# Nanobody mutations at a strand surface of a Bacillus DUF4352 protein

Target, a DUF4352 domain-containing protein from Bacillus (possibly one domain of it): MFKVLDVAVYNRQEEPITLNSNNFKLIDGTGREYHISNESQLVLKAANTATFKFGVLNPNENSEGNIVFDIPKNTQGLTLKVSGDMLDKGIELKVE

Starting nanobody: EVQLVESGGGLVQAGGSLRLSCVASGIGSRLYSMAWYRQPPGNERDWVATIIGRSTDYADSVKGRFTVSRDNAKNTLYLQMNSLEPEDTATYYCWDAIRQIWGQGTLVTVSS

Co-folded model of the target and the binder:
């Protein structure tokens, strides 16, 4: 089952940050972690879908788009966890 | 410095309704990945509901009776609980998955 989240990250820090797929994880109710499906991200990009752009994010810039997780059906208790060093200071996150 | 404070718990008769609030203090960011858990007396903490962005999901035992919602302008997460049953008696906690913090809990007691 694919779980798709529309995510925006705004860099309010004075320095560039690097965003990579390991910065985003889904955690289920038993504590199991799920990573972004790199294969599904490539399919979305090839289909000209608004796919989240990883890489360097300069001060006062934002990156927005879809991230995709491939998770078992019937998975419950999902929450989105974001790397703590990315959220430390001056990084704003929006999820739709 | 960032705290979650639940409120709205209390004693209610079966069939009644309550609305729980979870207010985030000291937060500049929105409440985008949040959950409600509950801990019945003498039991482990159980998942109740999740909200991630606009996506919601519920435990089977509360689906159709409970509604999770969020007001980002007030930095407040809500849990609307309808058709309460004695089995819903528990301490209810909010969980901020982004910041990895729990609230202090609010007690809900449902009498028959």
């Amino acid at each position: 089952m694919f779980k798709v989240l529309d995510v925006a990250v705004y860099n309010r820090q004075e320095e560039p940050i690097t965003l990579n797929s390991n910065n985003f994880k889904l955690i289920d109710g038993t504590g199991r972690e799920y990573h972004i499906s790199n294969e599904s991200q490539l399919v979305l990009k090839a289909a000209n879908t608004a796919t989240f752009k990883f890489g360097v994010l300069n001060p006062n810039e934002n990156s927005e788009g879809n991230i995709v997780f491939d998770i078992p059906k019937n998975t419950q208790g999902l929450t989105l966890k974001v790397s703590g060093d990315m959220l430390d200071k001056g990084i704003e996150l929006k999820v739709e | 410095e960032v705290q979650l404070v639940e409120s709205g718990g209390g004693l209610v008769q079966a069939g009644g309704s309550l609305r729980l609030s979870c207010v985030a203090s000291g937060i500049g960011s929105r409440l985008y990945s949040m959950a409600w858990y509950r801990q019945p007396p003498g039991n482990e903490r159980d998942w109740v509901a999740t909200i991630i962005g606009r996506s919601t999901d519920y435990a089977d035992s509360v689906k159709g009776r409970f509604t999770v919602s969020r007001d980002n302008a007030k930095n407040t997460l809500y849990l609307q609980m309808n058709s309460l049953e004695p089995e819903d008696t528990a301490t209810y906690y909010c969980w901020d998955a982004i910041r990895q913090i729990w609230g202090q809990g609010t007690l809900v007691t449902v009498s028959s």

The site consists mainly of target strands, including L78 to V82 and L93 to V95 with their adjoining loop residues. All three binder CDRs reach it, and framework residue W47 rests against target Q76 and G77. Numbering is sequential along each chain and follows no antibody scheme.

All structures and binding outcomes here are computed predictions, not measurements. Each trial mutates the incumbent, the best design so far, and is compared with it.

## The CDR loops across the site

Trial 1 is G53->D + Q100->M. Binder G53 grazes target V95 and E96, while Q100 lies against target K81. The pair is predicted to weaken binding greatly and is dropped. No reliable pose emerges. An aspartate near E96 could be repelled, and methionine removes a polar neighbor of K81, but the two effects cannot be separated.

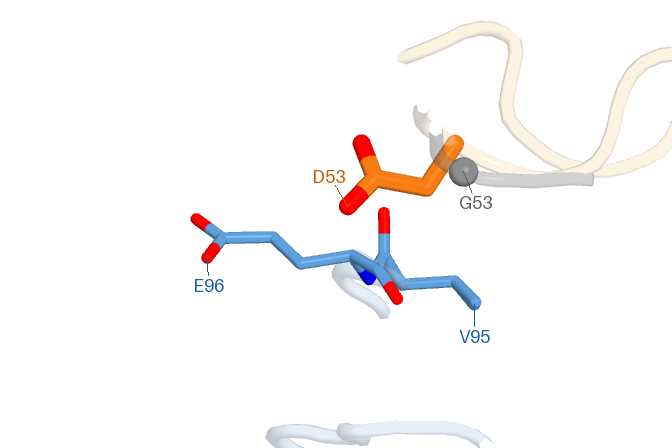
G53->D overlaid on the incumbent's pose, with the old side chain gray, the new one orange, and target V95 and E96 blue. Dashes in these pictures mark polar contacts in a single prediction; the text goes by what most predictions agree on, which may be fewer bonds.

Trial 2 is S33->R + S55->D. Binder S33 touches target L80 and hydrogen-bonds to its backbone, and S55 hydrogen-bonds to target K3. Predicted affinity worsens sharply, so the starting design stays. The complex again has no dependable pose. Aspartate should suit a lysine, which makes the bulky arginine the likelier problem.

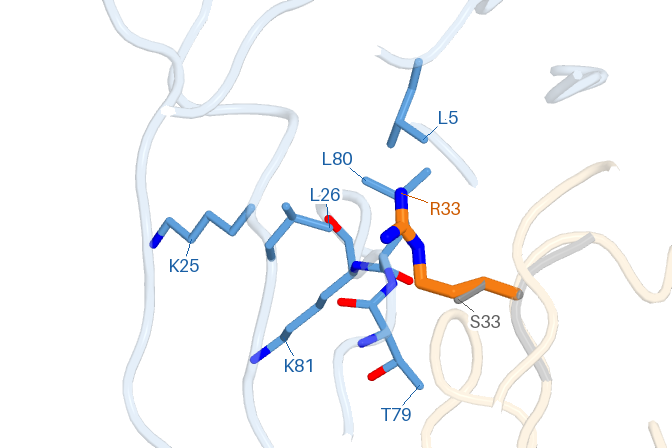
S33->R overlaid on the incumbent's pose near target L26, T79, L80 and K81.

Trial 3 is Y32->W + I52->L. Binder Y32 covers target L93, K94 and V95, and I52 meets target L5, L78 and T79. The computed effect is favorable for binding, and this variant becomes the incumbent. W32 keeps K94 and V95 and hydrogen-bonds to the L93 backbone, while L52 keeps L5 and L78. Binder W47, T50 and D57 gain contact with target G29, G77 and Q76, respectively, although T50 and S55 lose their hydrogen bonds and I98 leaves L80. The larger ring and reshaped aliphatic side chain may seat the binder better, but neither can be credited alone.

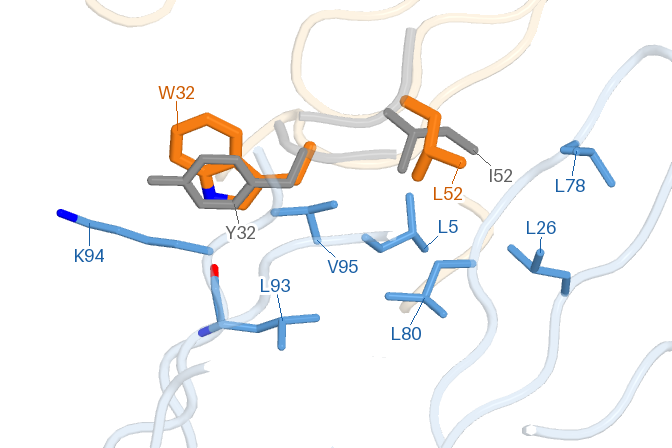
Y32->W + I52->L among target L5, L78, L93, K94 and V95.

## CDR3 and the target L80 backbone

Trial 4 is A97->S, at a CDR3 residue that rests on target T79. The mutation is predicted to improve binding and is carried forward. Serine preserves the T79 contact and adds a hydrogen bond to the target L80 backbone. Its hydroxyl probably satisfies an exposed backbone group while adding little bulk.

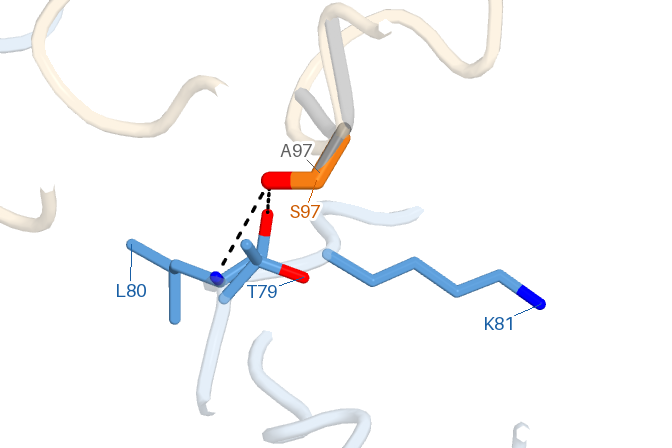
A97->S beside target T79, L80 and K81.

Trial 5 is G53->N + I98->G. Binder G53 sits at the margin of target V95 and E96. I98 now pairs backbone to backbone with target L80 and contacts L80, V82 and L93. Predicted affinity falls steeply, and the incumbent stands. N53 settles against V95 and E96, but G98 retains only the backbone bond. Binder W32 also loses its bond to L93, and S33 and L52 lose nonpolar contacts. Uncovering the hydrophobic patch is a plausible cause, though N53 may contribute.

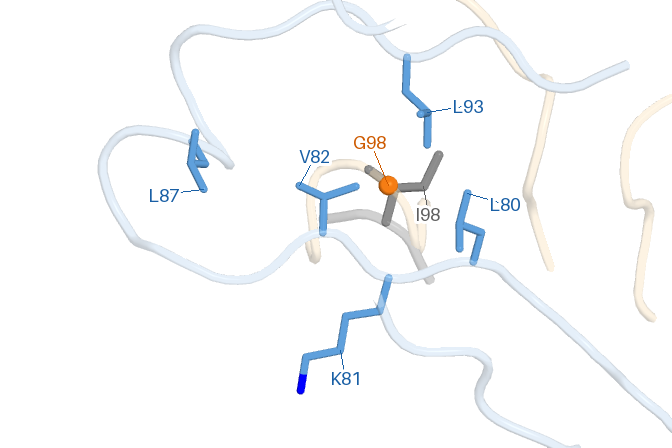
I98->G near target L80, V82 and L93.

Trial 6 is G28->N + S97->A. Binder G28 has no consistent target contact, whereas S97 touches target T79 and bonds to the L80 backbone. The modelled effect is unfavorable for binding, and both mutations are discarded. N28 stays clear of the target, and A97 keeps T79 but loses the hydrogen bond. Since this reverses trial 4, the missing hydroxyl probably accounts for the decline.

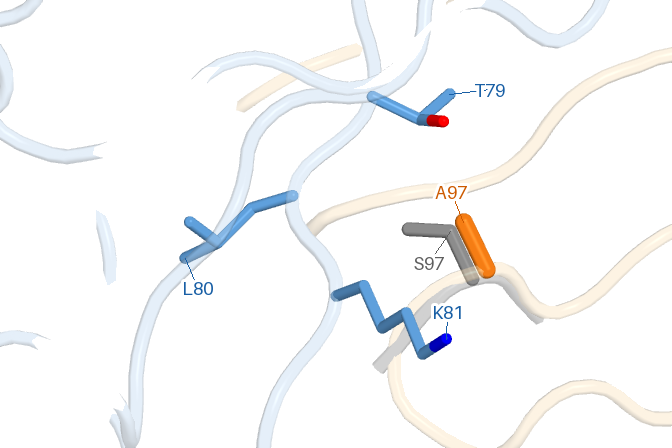
S97->A next to target T79, L80 and K81.

## The rim near target L93 and K3

Trial 7 is R30->N, at a CDR1 position with no lasting target contact. It has essentially no effect on predicted binding and is not adopted. N30 brushes target L93, and elsewhere binder R54 loses a salt bridge with target E96. These peripheral contacts appear either to matter little or to offset each other.

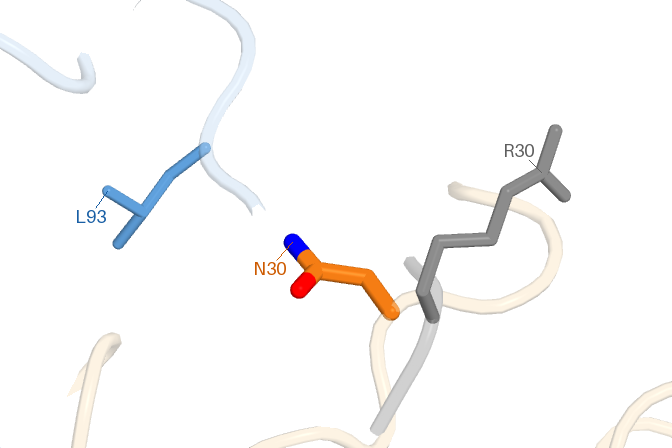
R30->N near target L93.

Trial 8 is S55->D. In the incumbent, binder S55 only skims target K3. Predicted affinity is roughly maintained, and serine stays. D55 forms a salt bridge with K3, but an exposed ion pair may gain little over the same charges solvated by water. Although the background differs, this tolerance points toward S33->R as the difficulty in trial 2.

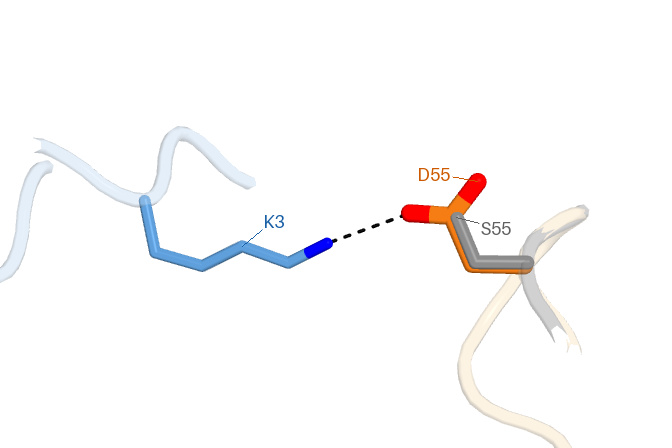
S55->D facing target K3.

## The target segment from G77 to T79

Trial 9 is A35->D + T50->Q. Binder A35 makes marginal contact with target T79, and T50 lies against G77 and T79. The computed effect is strongly unfavorable for binding, and the pair is dropped. The model finds no trustworthy pose. Aspartate may place a charge where water cannot easily reach it, and glutamine may be too long for its space.

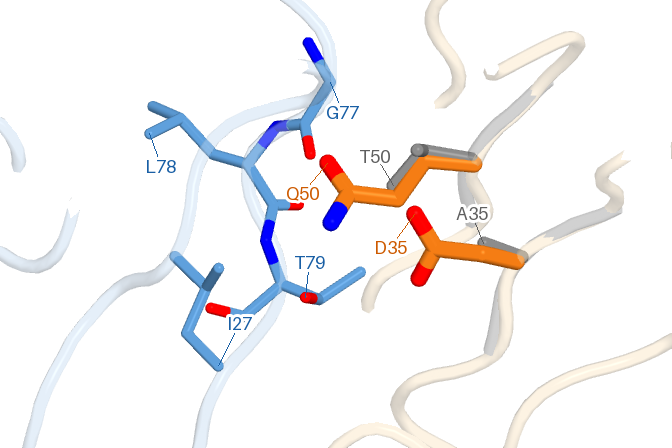
A35->D + T50->Q overlaid on the incumbent's pose near target I27, G77, L78 and T79.

Trial 10 is T50->Q alone, again replacing the threonine that meets target G77 and T79. It is predicted to weaken binding and is not kept. Q50 touches G77 and L78 and bonds to the L78 backbone, but it leaves T79, and binder D57 loses its bond to the G77 backbone. The compact threonine seems to fit better. The decline is milder than in trial 9, implying that A35->D adds a penalty there.

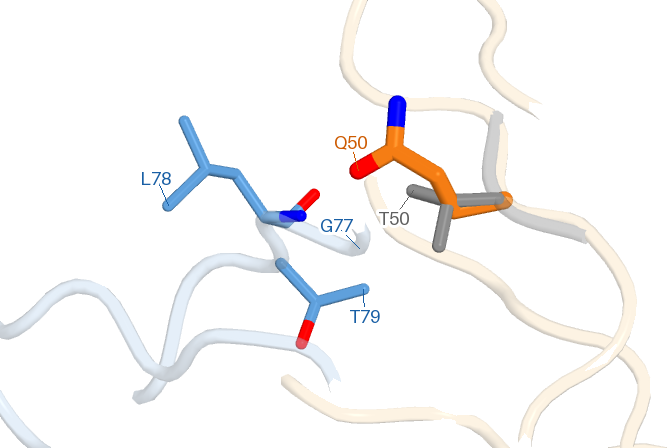
T50->Q along target G77, L78 and T79.

Trial 11 is T50->N + G53->K. Binder T50 contacts target G77 and T79, and G53 lightly touches V95 and E96. Predicted affinity worsens, leaving the incumbent in place. N50 keeps both contacts and bonds to the L78 backbone, K53 meets E96 and bonds to its backbone, and binder I98 gains a backbone bond with target V82. These gains do not explain the result. Burying an amide or losing glycine's flexibility could carry a cost.

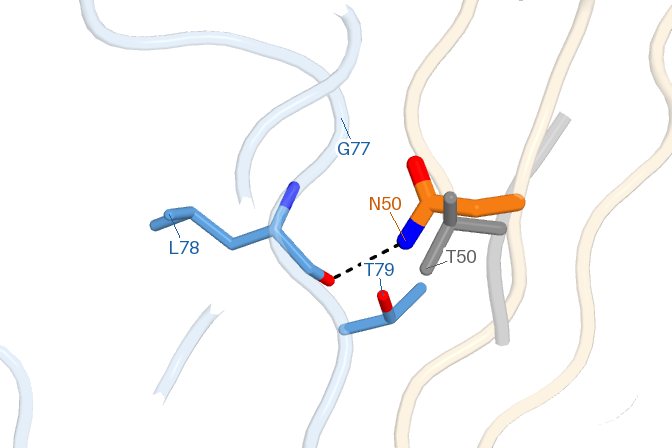
T50->N along target G77, L78 and T79.

## Target L80 and its hydrophobic neighbors

Trial 12 is R30->N + I98->M. Binder R30 makes no stable contact, while I98 bonds to the target L80 backbone and covers L80, V82 and L93. The modelled effect is favorable for binding, and both mutations enter the incumbent. M98 retains all of these interactions, and N30 grazes L93. Binder W95 gains contact with target I27, and R99 with L87, while W32 loses its L93 bond and D57 its Q76 contact. Because R30->N alone is neutral, methionine is the likelier contributor, perhaps because its flexible, unbranched chain lets CDR3 settle more closely.

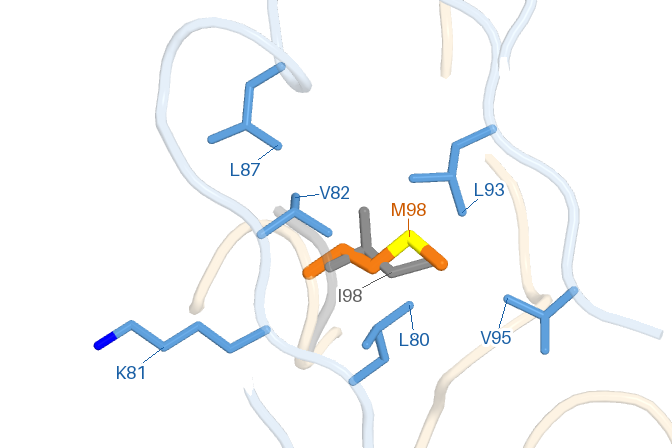
I98->M among target L80, V82, L87 and L93.

Trial 13 is S33->T + L52->R. Binder S33 contacts target L80 and bonds to its backbone, and L52 nestles against target L5 and L78. The pair is predicted to weaken binding severely and is set aside. No credible pose remains. Arginine would bring charge to a leucine patch, and threonine, despite keeping a hydroxyl, may crowd L80 with its methyl group.

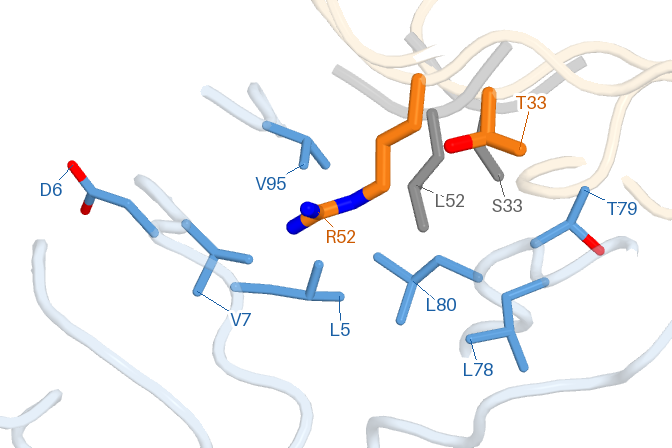
S33->T + L52->R overlaid on the incumbent's pose near target L5, L78, T79 and L80.

Trial 14 is S33->F + Y58->N. Binder S33 holds its bond to the target L80 backbone, and Y58 bonds through its own backbone to target Q76. Predicted affinity drops sharply, and the incumbent is retained. The binder cannot be placed with confidence. Phenylalanine lacks the hydroxyl and probably needs more room than is available, though losing the tyrosine may also matter.

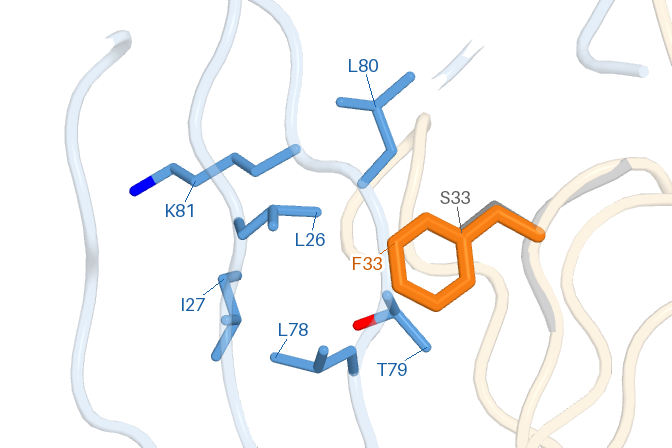
S33->F overlaid on the incumbent's pose near target L26, I27, T79 and L80.

Trial 15 is S33->A + G53->A, replacing the serine bonded to target L80 and the glycine bordering target V95 and E96. The computed effect is highly unfavorable for binding, and neither mutation is kept. The pose is again unresolved. Bulk cannot explain this at position 33, so the serine hydroxyl may be needed, or CDR2 may depend on a backbone shape that glycine allows.

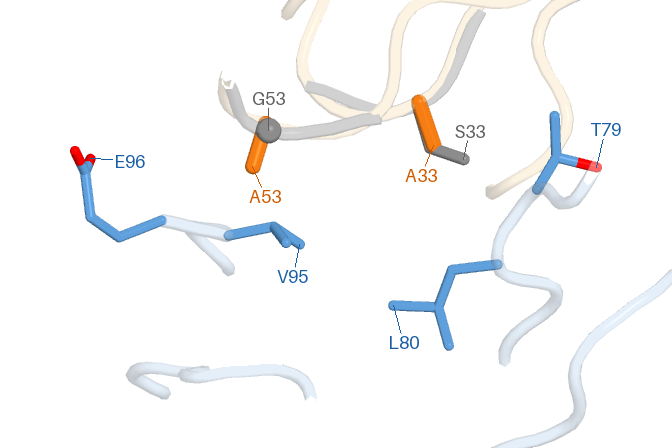
S33->A + G53->A overlaid on the incumbent's pose near target T79, L80, V95 and E96.

## The flanks near target Q76 and L93

Trial 16 is D57->E + M98->H. Binder D57 bonds to the target G77 backbone, and M98 bonds to the L80 backbone while covering L80, V82 and L93. The pair is predicted to weaken binding and is dropped. E57 touches Q76 and bonds to the G77 and L78 backbones. H98 still touches V82 and L93 and bonds to the backbones of target V82 and I91, but loses L80 entirely. Binder T50, Y58 and R99 also lose contacts. The new polar bonds may shift the binder out of its better fit, though neither mutation is isolated.

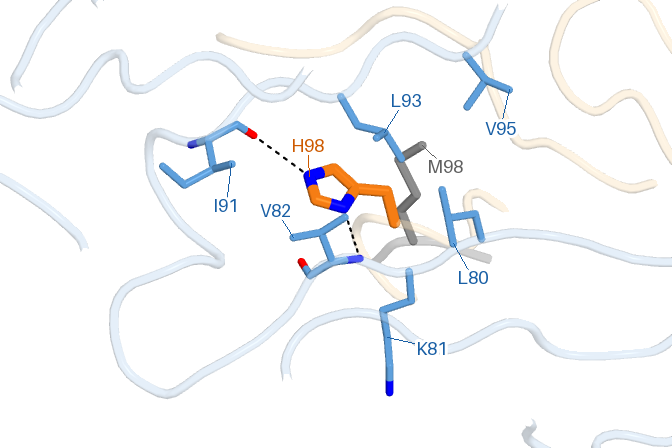
M98->H near target L80, V82, I91 and L93.

Trial 17 is N30->Y + Y58->E. Binder N30 skims target L93, and the Y58 backbone bonds to target Q76. Predicted affinity worsens greatly, so the incumbent holds. Y30 finds no consistent contact, and E58 only brushes Q76. Binder W32 regains its L93 bond and D60 bonds to Q76, but T50, W95 and M98 lose contact with target T79, I27 and L80, respectively. Changes at the periphery thus seem to loosen the center, with the responsible mutation unclear.

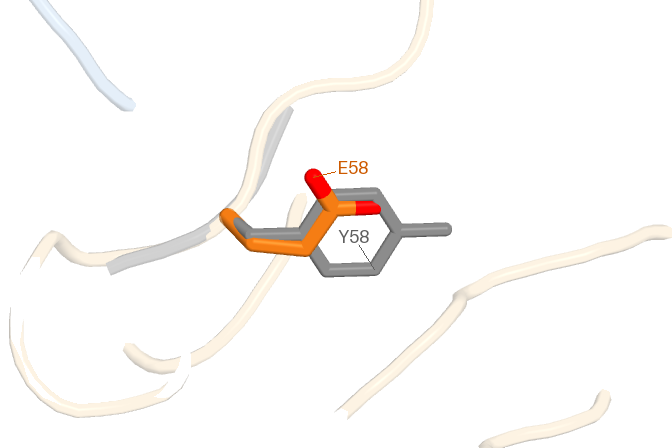
Y58->E, with no target residue close enough to be drawn.

## The resulting interface

The best design is the trial 12 variant, carrying R30->N + Y32->W + I52->L + A97->S + I98->M. It is predicted to bind far better than the starting nanobody, with a confidently modelled interface.

Final nanobody: EVQLVESGGGLVQAGGSLRLSCVASGIGSNLWSMAWYRQPPGNERDWVATILGRSTDYADSVKGRFTVSRDNAKNTLYLQMNSLEPEDTATYYCWDSMRQIWGQGTLVTVSS

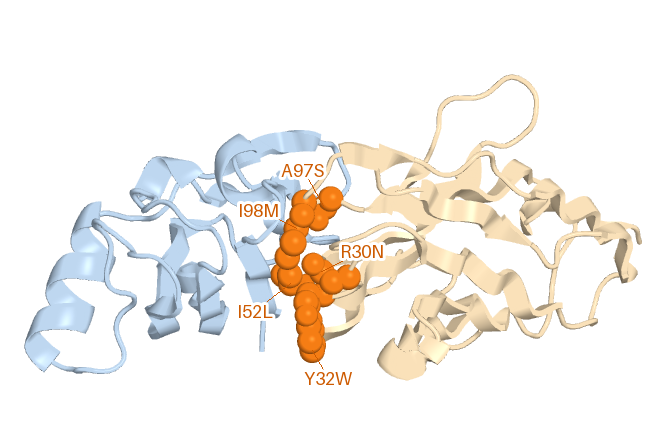
The final complex, with the target pale blue, the binder pale orange, and side chains that differ from the start as orange spheres.

## What the target wants from a binder

The predictions favor a binder centered on target L80, whose backbone is engaged by binder S33, S97 and the main chain of M98. Serine at 97 has direct support from a single mutation. Serine also looks preferred at 33, where every replacement accompanies a lost pose, although none is tested alone.

Around this polar center, the predictions favor hydrophobic cover: methionine at binder 98 over target L80, V82 and L93, leucine at 52 over L5 and L78, and tryptophan at 32 over K94 and V95. Compact threonine suits binder 50, against target G77 and T79. Binder W47, D57 and Y58 hold the target's Q76 and G77 loop, while W95, R99 and Q100 meet target I27, L87 and K81.

The predictions argue against amides at binder 50 and aspartate at 35. Less certainly, since the evidence comes from paired mutations, they disfavor arginine at 52, glycine or histidine at 98, and replacing G53 or Y58. A salt bridge to target K3 brings no clear predicted gain, and extra hydrogen bonds appear useful only when the surrounding fit is preserved.